Designing a minibinder against a DUF2147 domain-containing protein

The starting design is a 66-residue minibinder that lays its second strand alongside a strand of its target, a DUF2147 domain-containing protein from Pseudomonadota. Every structure and binding effect described here is a computational prediction, with no experimental measurement behind it.

Target sequence: MRRSNFHLLIPILFIAASSSVETFAAEATPIGVWKTVDDDTGEPKSLVRIVDVNGELRGTIEKVFSPPAKKPDPICEKCEGERKDKPVVGMNIMSGLKKSGDLEWSGGEILDPANGKTYRCKVTVIEDGKKLEMRGYVAFFYRTQTWLREE

Starting binder sequence: EILPTDEQLETLISALQNNEPVIYPVRDEDGREWVADTSEYSAEDRAKFLAMLIAEYERRGNTVPQ

Modelled complex:
């Protein structure tokens, strides 16, 4: 009888689960928590949470970085209608944005609680998802802010 | 709102009529700075922007040179 010396101790290869798409998910999405800054002072202004609701972005202020000693719980004094004198924390300020390009969402609006005005807006995910370029419009004029990903 | 001077309007209108790209800062009532960068606009949006500028210039009592 033939002797076979096959000691095939083939170690079962750990197929490391391909940890996929983690970098692309951060790049591709405006979803998350964003730190905004005051355009005039450069100081942190707020935290805004952006979520996707059926293909439309919605943004809510979660935190306001207090101005020194003036008003710890800001309200929208210059808002009209139902938002007038309402707390800024918890306020929905961004809505109606739909994906319009590879890293671009547009067709929506953003409210500025400081002046109570609503602007058409567009957001673009930049720097591998670390930053959000938020652009507001009055007619064909625009103003751009860069928001920093917090989460 | 956006408050360019008559001279700024003339410069913008002229540049747009000559198909020149325009990057133009303006200031609103709250002192905030806004910009137009027409290199990012479609031909349709450029035409709408030009029409808007001409309308405001003429509303102030001016006449666009031909």

Substitutions are always in the binder, and residues numbered above 100 always belong to the target. The backbones of binder Glu33 and Val35 hydrogen-bond to target Arg143 and Tyr142, and between them Trp34 rests against Tyr119, Tyr137, Val138, Phe141, Tyr142 and Arg143. Target Phe140, in a loop, meets binder Tyr41 and the second helix at Asp45, Lys48, Phe49 and Met52. Its neighbor Phe141 touches Ile2, Val26, Ala36 and Phe49. Salt bridges join Arg32 to Asp112 and Glu40 to Arg135. Each variant is built on the running best, initially this design, and compared with it.

Ile2Arg, Arg32Leu and Ala36Ile together are computed to be strongly unfavorable. No reliable bound arrangement emerges, so only the old contacts can guide us. Arginine brings charge to a position that touched Phe141, leucine cannot keep the salt bridge to Asp112, and isoleucine adds bulk where alanine already met Phe141. Any of these could be responsible.

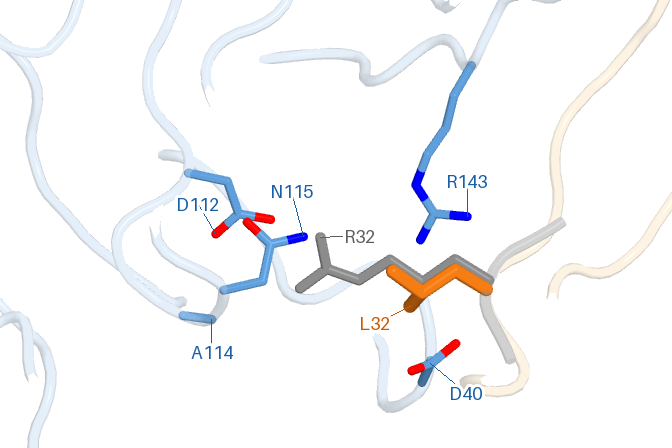
Arg32Leu, laid onto the earlier pose near target Asp112, Asn115 and Arg143, with the old side chain gray, the new one orange and target residues blue. Here and below, any dashes link polar atoms that lie close in one sampled model; a bond that most other predictions lack is treated as absent in the text.

Pro25Thr with Tyr41Met is computed to be favorable, and this variant becomes the running best. Position 25, in the first strand, has no lasting contact with the target before or after. In the loop, Met41 still lies against Phe140 but gives up the tyrosine's hydrogen bond to that residue's backbone. Flexible methionine may fit the ring well, or threonine may suit a strand better than proline does; the pair cannot tell us which.

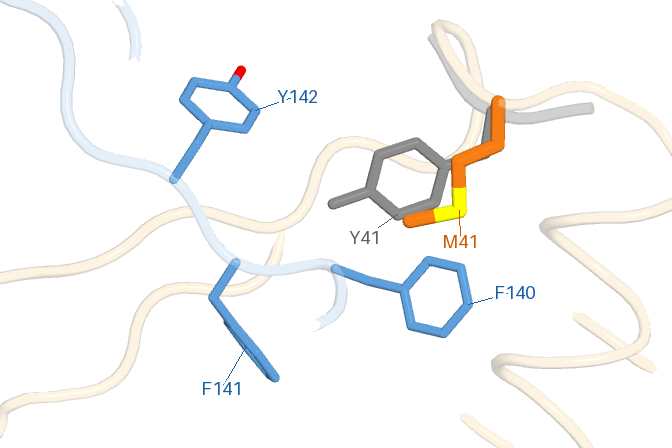
Tyr41Met beside target Phe140, Phe141 and Tyr142.

The combination of Arg32Glu, Trp34Arg and Asp37Leu, all in the second strand, is computed to be very unfavorable, and the binder cannot be placed with confidence. Glu32 would face the like charge of Asp112, while Arg34 would put a positive charge on a largely aromatic patch beside Arg143. Leu37 replaces an aspartate that touched Tyr142. The first two look the likelier causes, though neither is isolated.

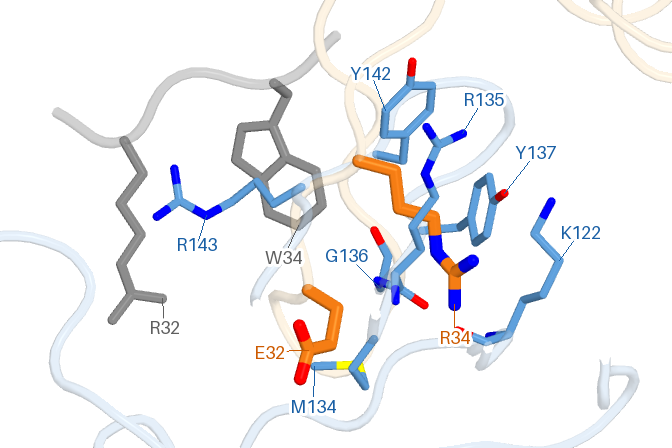
Trp34Arg and Arg32Glu, laid onto the earlier pose near target Arg135, Tyr137, Tyr142 and Arg143.

Glu33Gln, Val35Ala and Ala36Glu are also computed to be strongly unfavorable as a set. The predicted binding mode becomes uncertain. Glutamine could in principle keep the backbone bond to Arg143, but Ala35 offers Tyr142 less surface, and Glu36 would set a carboxylate against the nonpolar ring of Phe141.

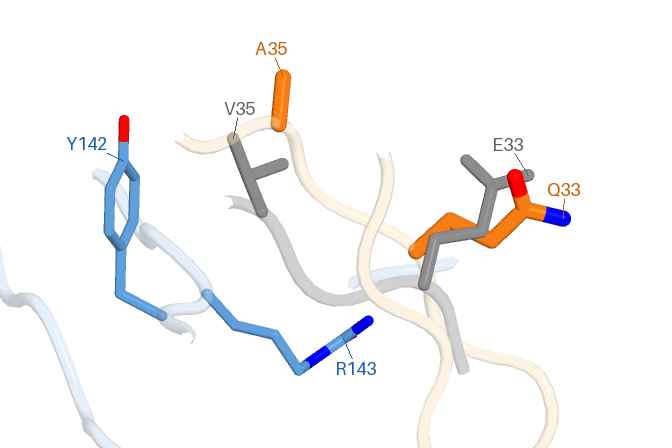
Val35Ala and Glu33Gln, laid onto the earlier pose beside target Tyr142 and Arg143.

Ala36Pro alone is computed to be unfavorable. Proline still touches Phe141, and binder Asp37 even gains a backbone hydrogen bond to Phe140, so the contacts do not explain the loss. One possibility is that proline, with its constrained ring and no amide hydrogen, strains the strand.

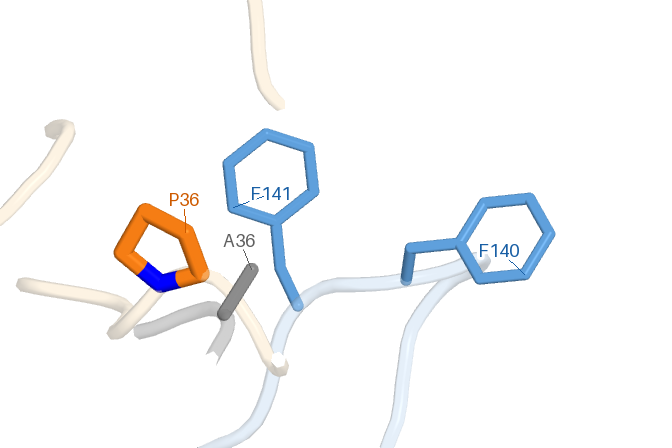
Ala36Pro next to target Phe140 and Phe141.

For Trp34Asp, Glu40Lys and Phe49Leu together, the change is computed to be heavily unfavorable. No dependable complex is predicted. Aspartate cannot cover the broad surface under the tryptophan, lysine would turn the attraction to Arg135 into repulsion, and leucine removes a ring that reached both Phe140 and Phe141. The damage may well be shared.

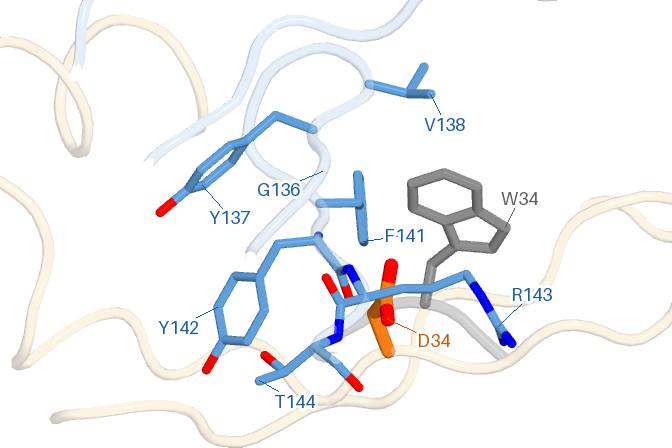
Trp34Asp, laid onto the earlier pose among target Tyr137, Val138, Phe141, Tyr142 and Arg143.

Val35Ile is computed to be neutral and is not kept. Isoleucine preserves both the backbone hydrogen bond and the side-chain contact with Tyr142. Both residues are beta-branched and well suited to strands, which probably makes them interchangeable here.

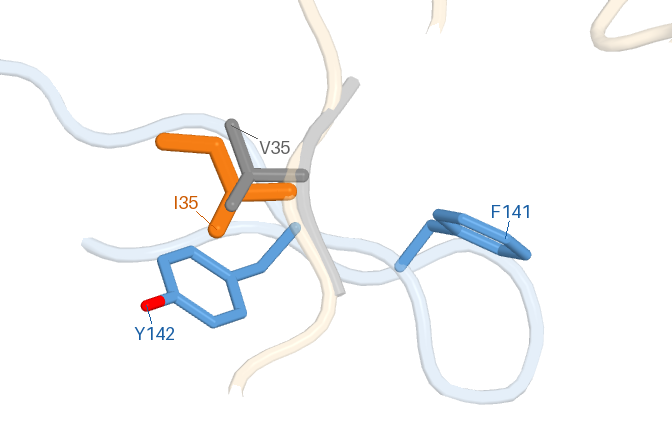
Val35Ile beside target Phe141 and Tyr142.

Ala36Trp is computed to be strongly unfavorable. With this single substitution, the prediction no longer settles on a bound position. Alanine's methyl group sat against Phe141, and the likely reading is that the space there cannot hold an indole ring.

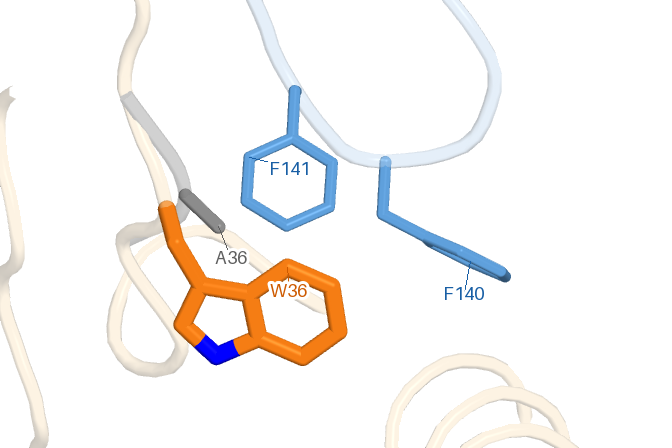
Ala36Trp, laid onto the earlier pose next to target Phe140 and Phe141.

At the same position, Ala36Gly is computed to be unfavorable. Glycine loses the contact with Phe141 and only grazes Phe140, while binder Lys48 also comes away from Phe140. Taken with proline and tryptophan, this suggests a site that wants a small side chain to fill it and a backbone that is neither loosened nor constrained.

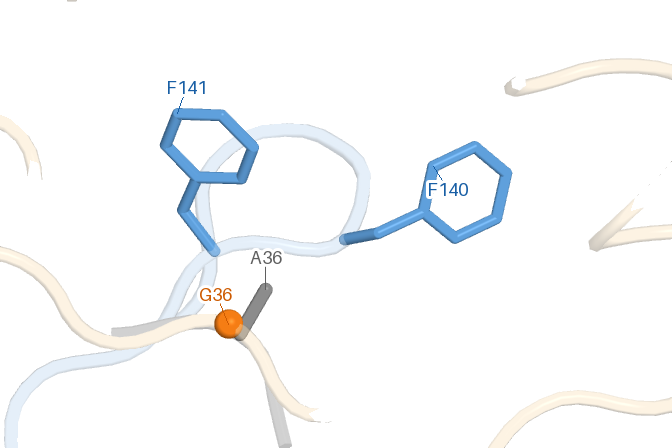
Ala36Gly with target Phe140 and Phe141.

Glu29Ala, Glu40Ser and Met41Leu, all in loops, are together computed to be neutral, so the running best stands. Two salt bridges disappear, from Glu29 to Lys117 and from Glu40 to Arg135. Leu41 keeps the contact with Phe140, and binder Leu12 now reaches Phe141. Either these salt bridges contribute little, as is common for exposed ones, or the altered packing offsets their loss.

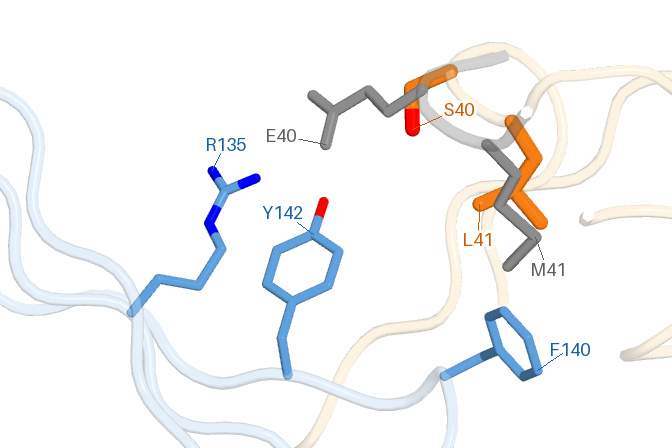
Met41Leu and Glu40Ser near target Arg135, Phe140 and Tyr142.

Glu1Met is computed to be favorable and is carried forward. The glutamate at the binder's N-terminus had no persistent partner, whereas methionine settles against Val138. Binder Ile2 loses its contact with Phe141 in the process. Covering the valine with a nonpolar side chain appears to outweigh that loss.

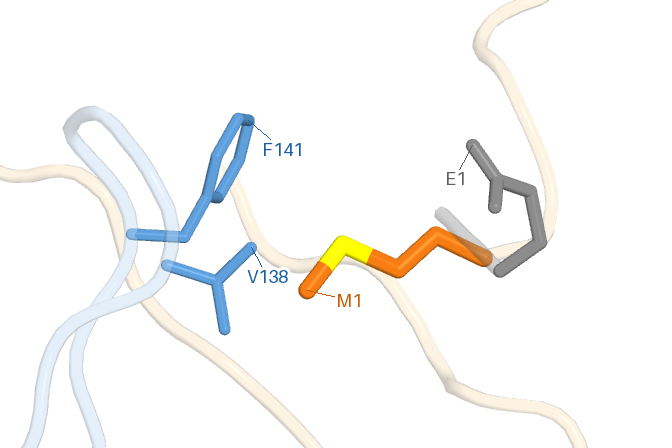
Glu1Met near target Val138 and Phe141.

Pairing Glu33Leu with Ala36Ser is computed to be unfavorable. Leu33 retains the backbone bond to Arg143, and Ser36 still touches Phe141 while adding a hydrogen bond to the backbone of Phe140. The contacts therefore show no obvious fault. A hydroxyl may be costly to bury here, or losing a negative charge near Arg143 may matter.

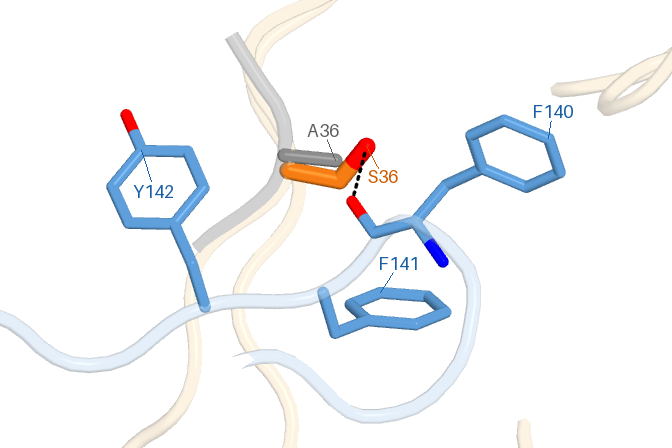
Ala36Ser beside target Phe140, Phe141 and Tyr142.

Val35Ile, now on the design carrying Met1, is again computed to be neutral. The backbone pairing and packing with Tyr142 are unchanged, and valine stays in the running best.

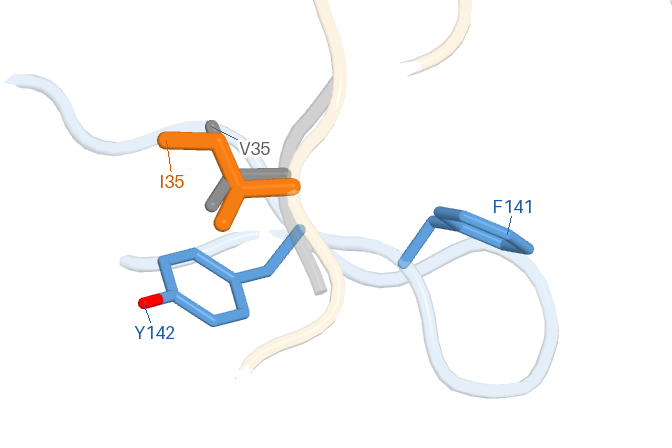
Val35Ile with target Phe141 and Tyr142.

In the second helix, Lys48Arg with Phe49Leu is computed to be strongly unfavorable. Arg48 makes only glancing contact with Phe140, where lysine lay against the ring. Leu49 keeps Phe140 but no longer reaches Phe141. Both substitutions look conservative, yet each thins the packing around the target's phenylalanines, which plausibly accounts for their joint cost.

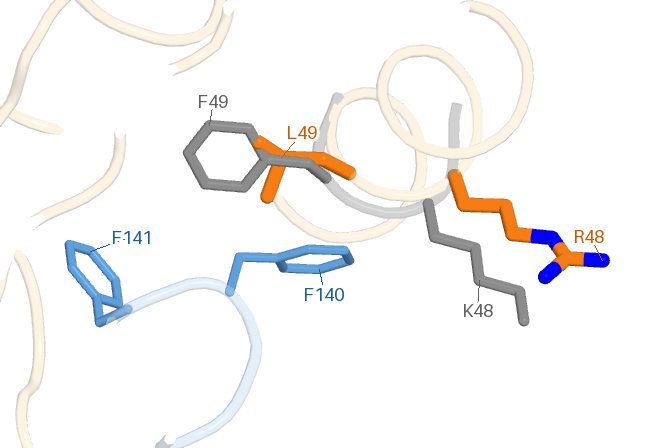
Phe49Leu and Lys48Arg near target Phe140 and Phe141.

Met41Phe is computed to be neutral and is set aside. Phenylalanine lies against Phe140 as methionine did, and a new hydrogen bond from binder Asp30 to Asn115 brings no net gain. Position 41 seems to accept nonpolar side chains of several shapes.

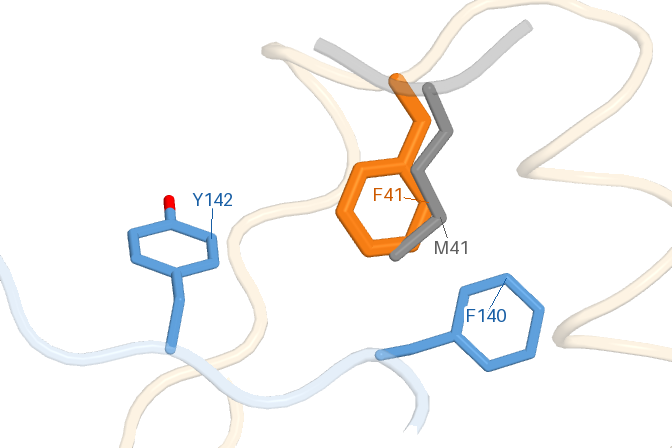
Met41Phe beside target Phe140 and Tyr142.

Met1Leu, too, is computed to be neutral, so methionine remains. Leucine keeps the contact with Val138 and also touches Phe141. This suggests that the earlier gain at position 1 came from nonpolar character more than from anything peculiar to methionine.

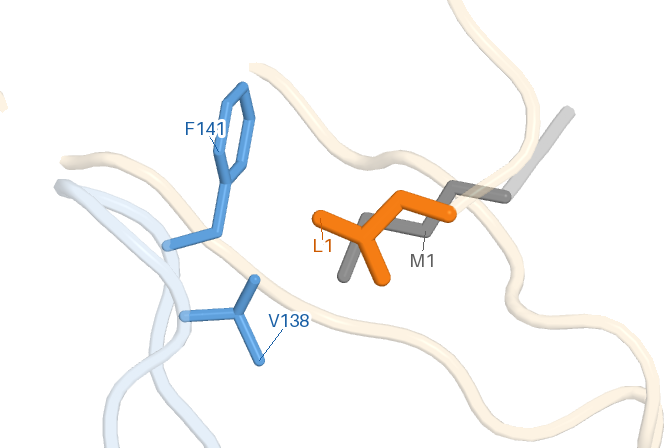
Met1Leu near target Val138 and Phe141.

Asn18Arg, Tyr24Ala and Val35Ile together are computed to be favorable, and all three enter the running best. Position 18, in the first helix, has no regular contact with the target as either residue. In the first strand, Ala24 touches Phe141 as the tyrosine had come to do, and Ile35 keeps the interactions with Tyr142. Since Val35Ile alone was neutral, the gain probably involves one or both of the others. A smaller residue at 24 might ease the fit around Phe141, but the contacts do not establish this.

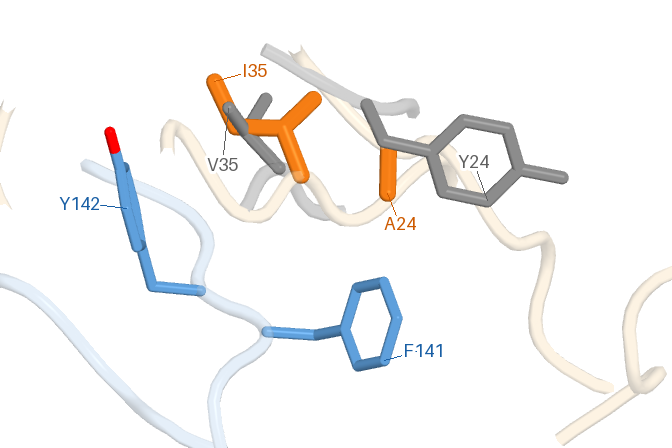
Val35Ile and Tyr24Ala beside target Phe141 and Tyr142.

Thr5Ser is computed to be neutral and is not adopted. Neither side chain at this loop position engages the target consistently, and both offer a small hydroxyl-bearing group.

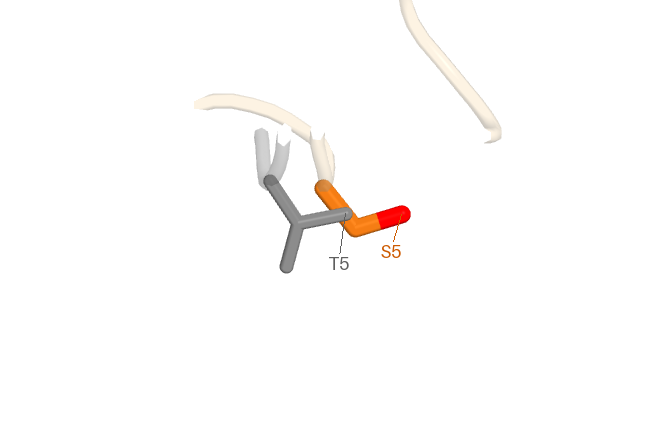
Thr5Ser, with no target residue close enough to be drawn.

Asn19Gly with Arg27Lys is computed to be neutral, leaving the running best unchanged. Position 19 lies in a loop and position 27 in the first strand, and neither holds a contact with the target before or after.

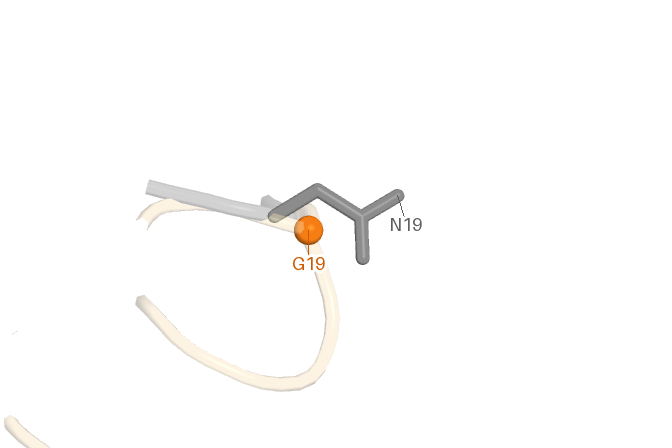
Asn19Gly, with no target residue near enough to be shown.

The best design overall therefore carries Glu1Met, Asn18Arg, Tyr24Ala, Pro25Thr, Val35Ile and Tyr41Met. It is computed to be far more favorable than the start, and its interface is predicted with confidence.

Final binder sequence: MILPTDEQLETLISALQRNEPVIATVRDEDGREWIADTSEMSAEDRAKFLAMLIAEYERRGNTVPQ

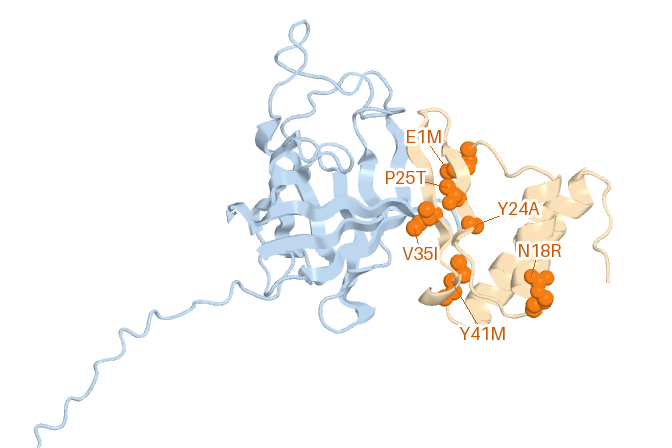
The whole final complex, with the target pale blue, the binder pale orange and the side chains that differ from the start as orange spheres.

For this target, the predictions favor a binder strand that hydrogen-bonds to Tyr142 and Arg143 through the backbone at positions 33 and 35, with valine or isoleucine at 35 and alanine at 36. They favor keeping the broad ring of Trp34 and the salt bridge from Arg32 to Asp112, although those residues were only changed in combinations. Around Phe140 and Phe141 they favor close nonpolar packing: methionine or a similar residue at 41, Lys48 and Phe49 retained together, and support from Ala24, Val26 and Met52. Methionine or leucine at position 1 covers Val138, while the salt bridges from positions 29 and 40 appear more negotiable.

The predictions disfavor tryptophan, proline or glycine at 36, combinations that put charge on the aromatic patch, and thinner packing from the second helix. An added hydrogen bond is not by itself a sign of better predicted binding, so the fit around the target's aromatic rings is the first thing to preserve.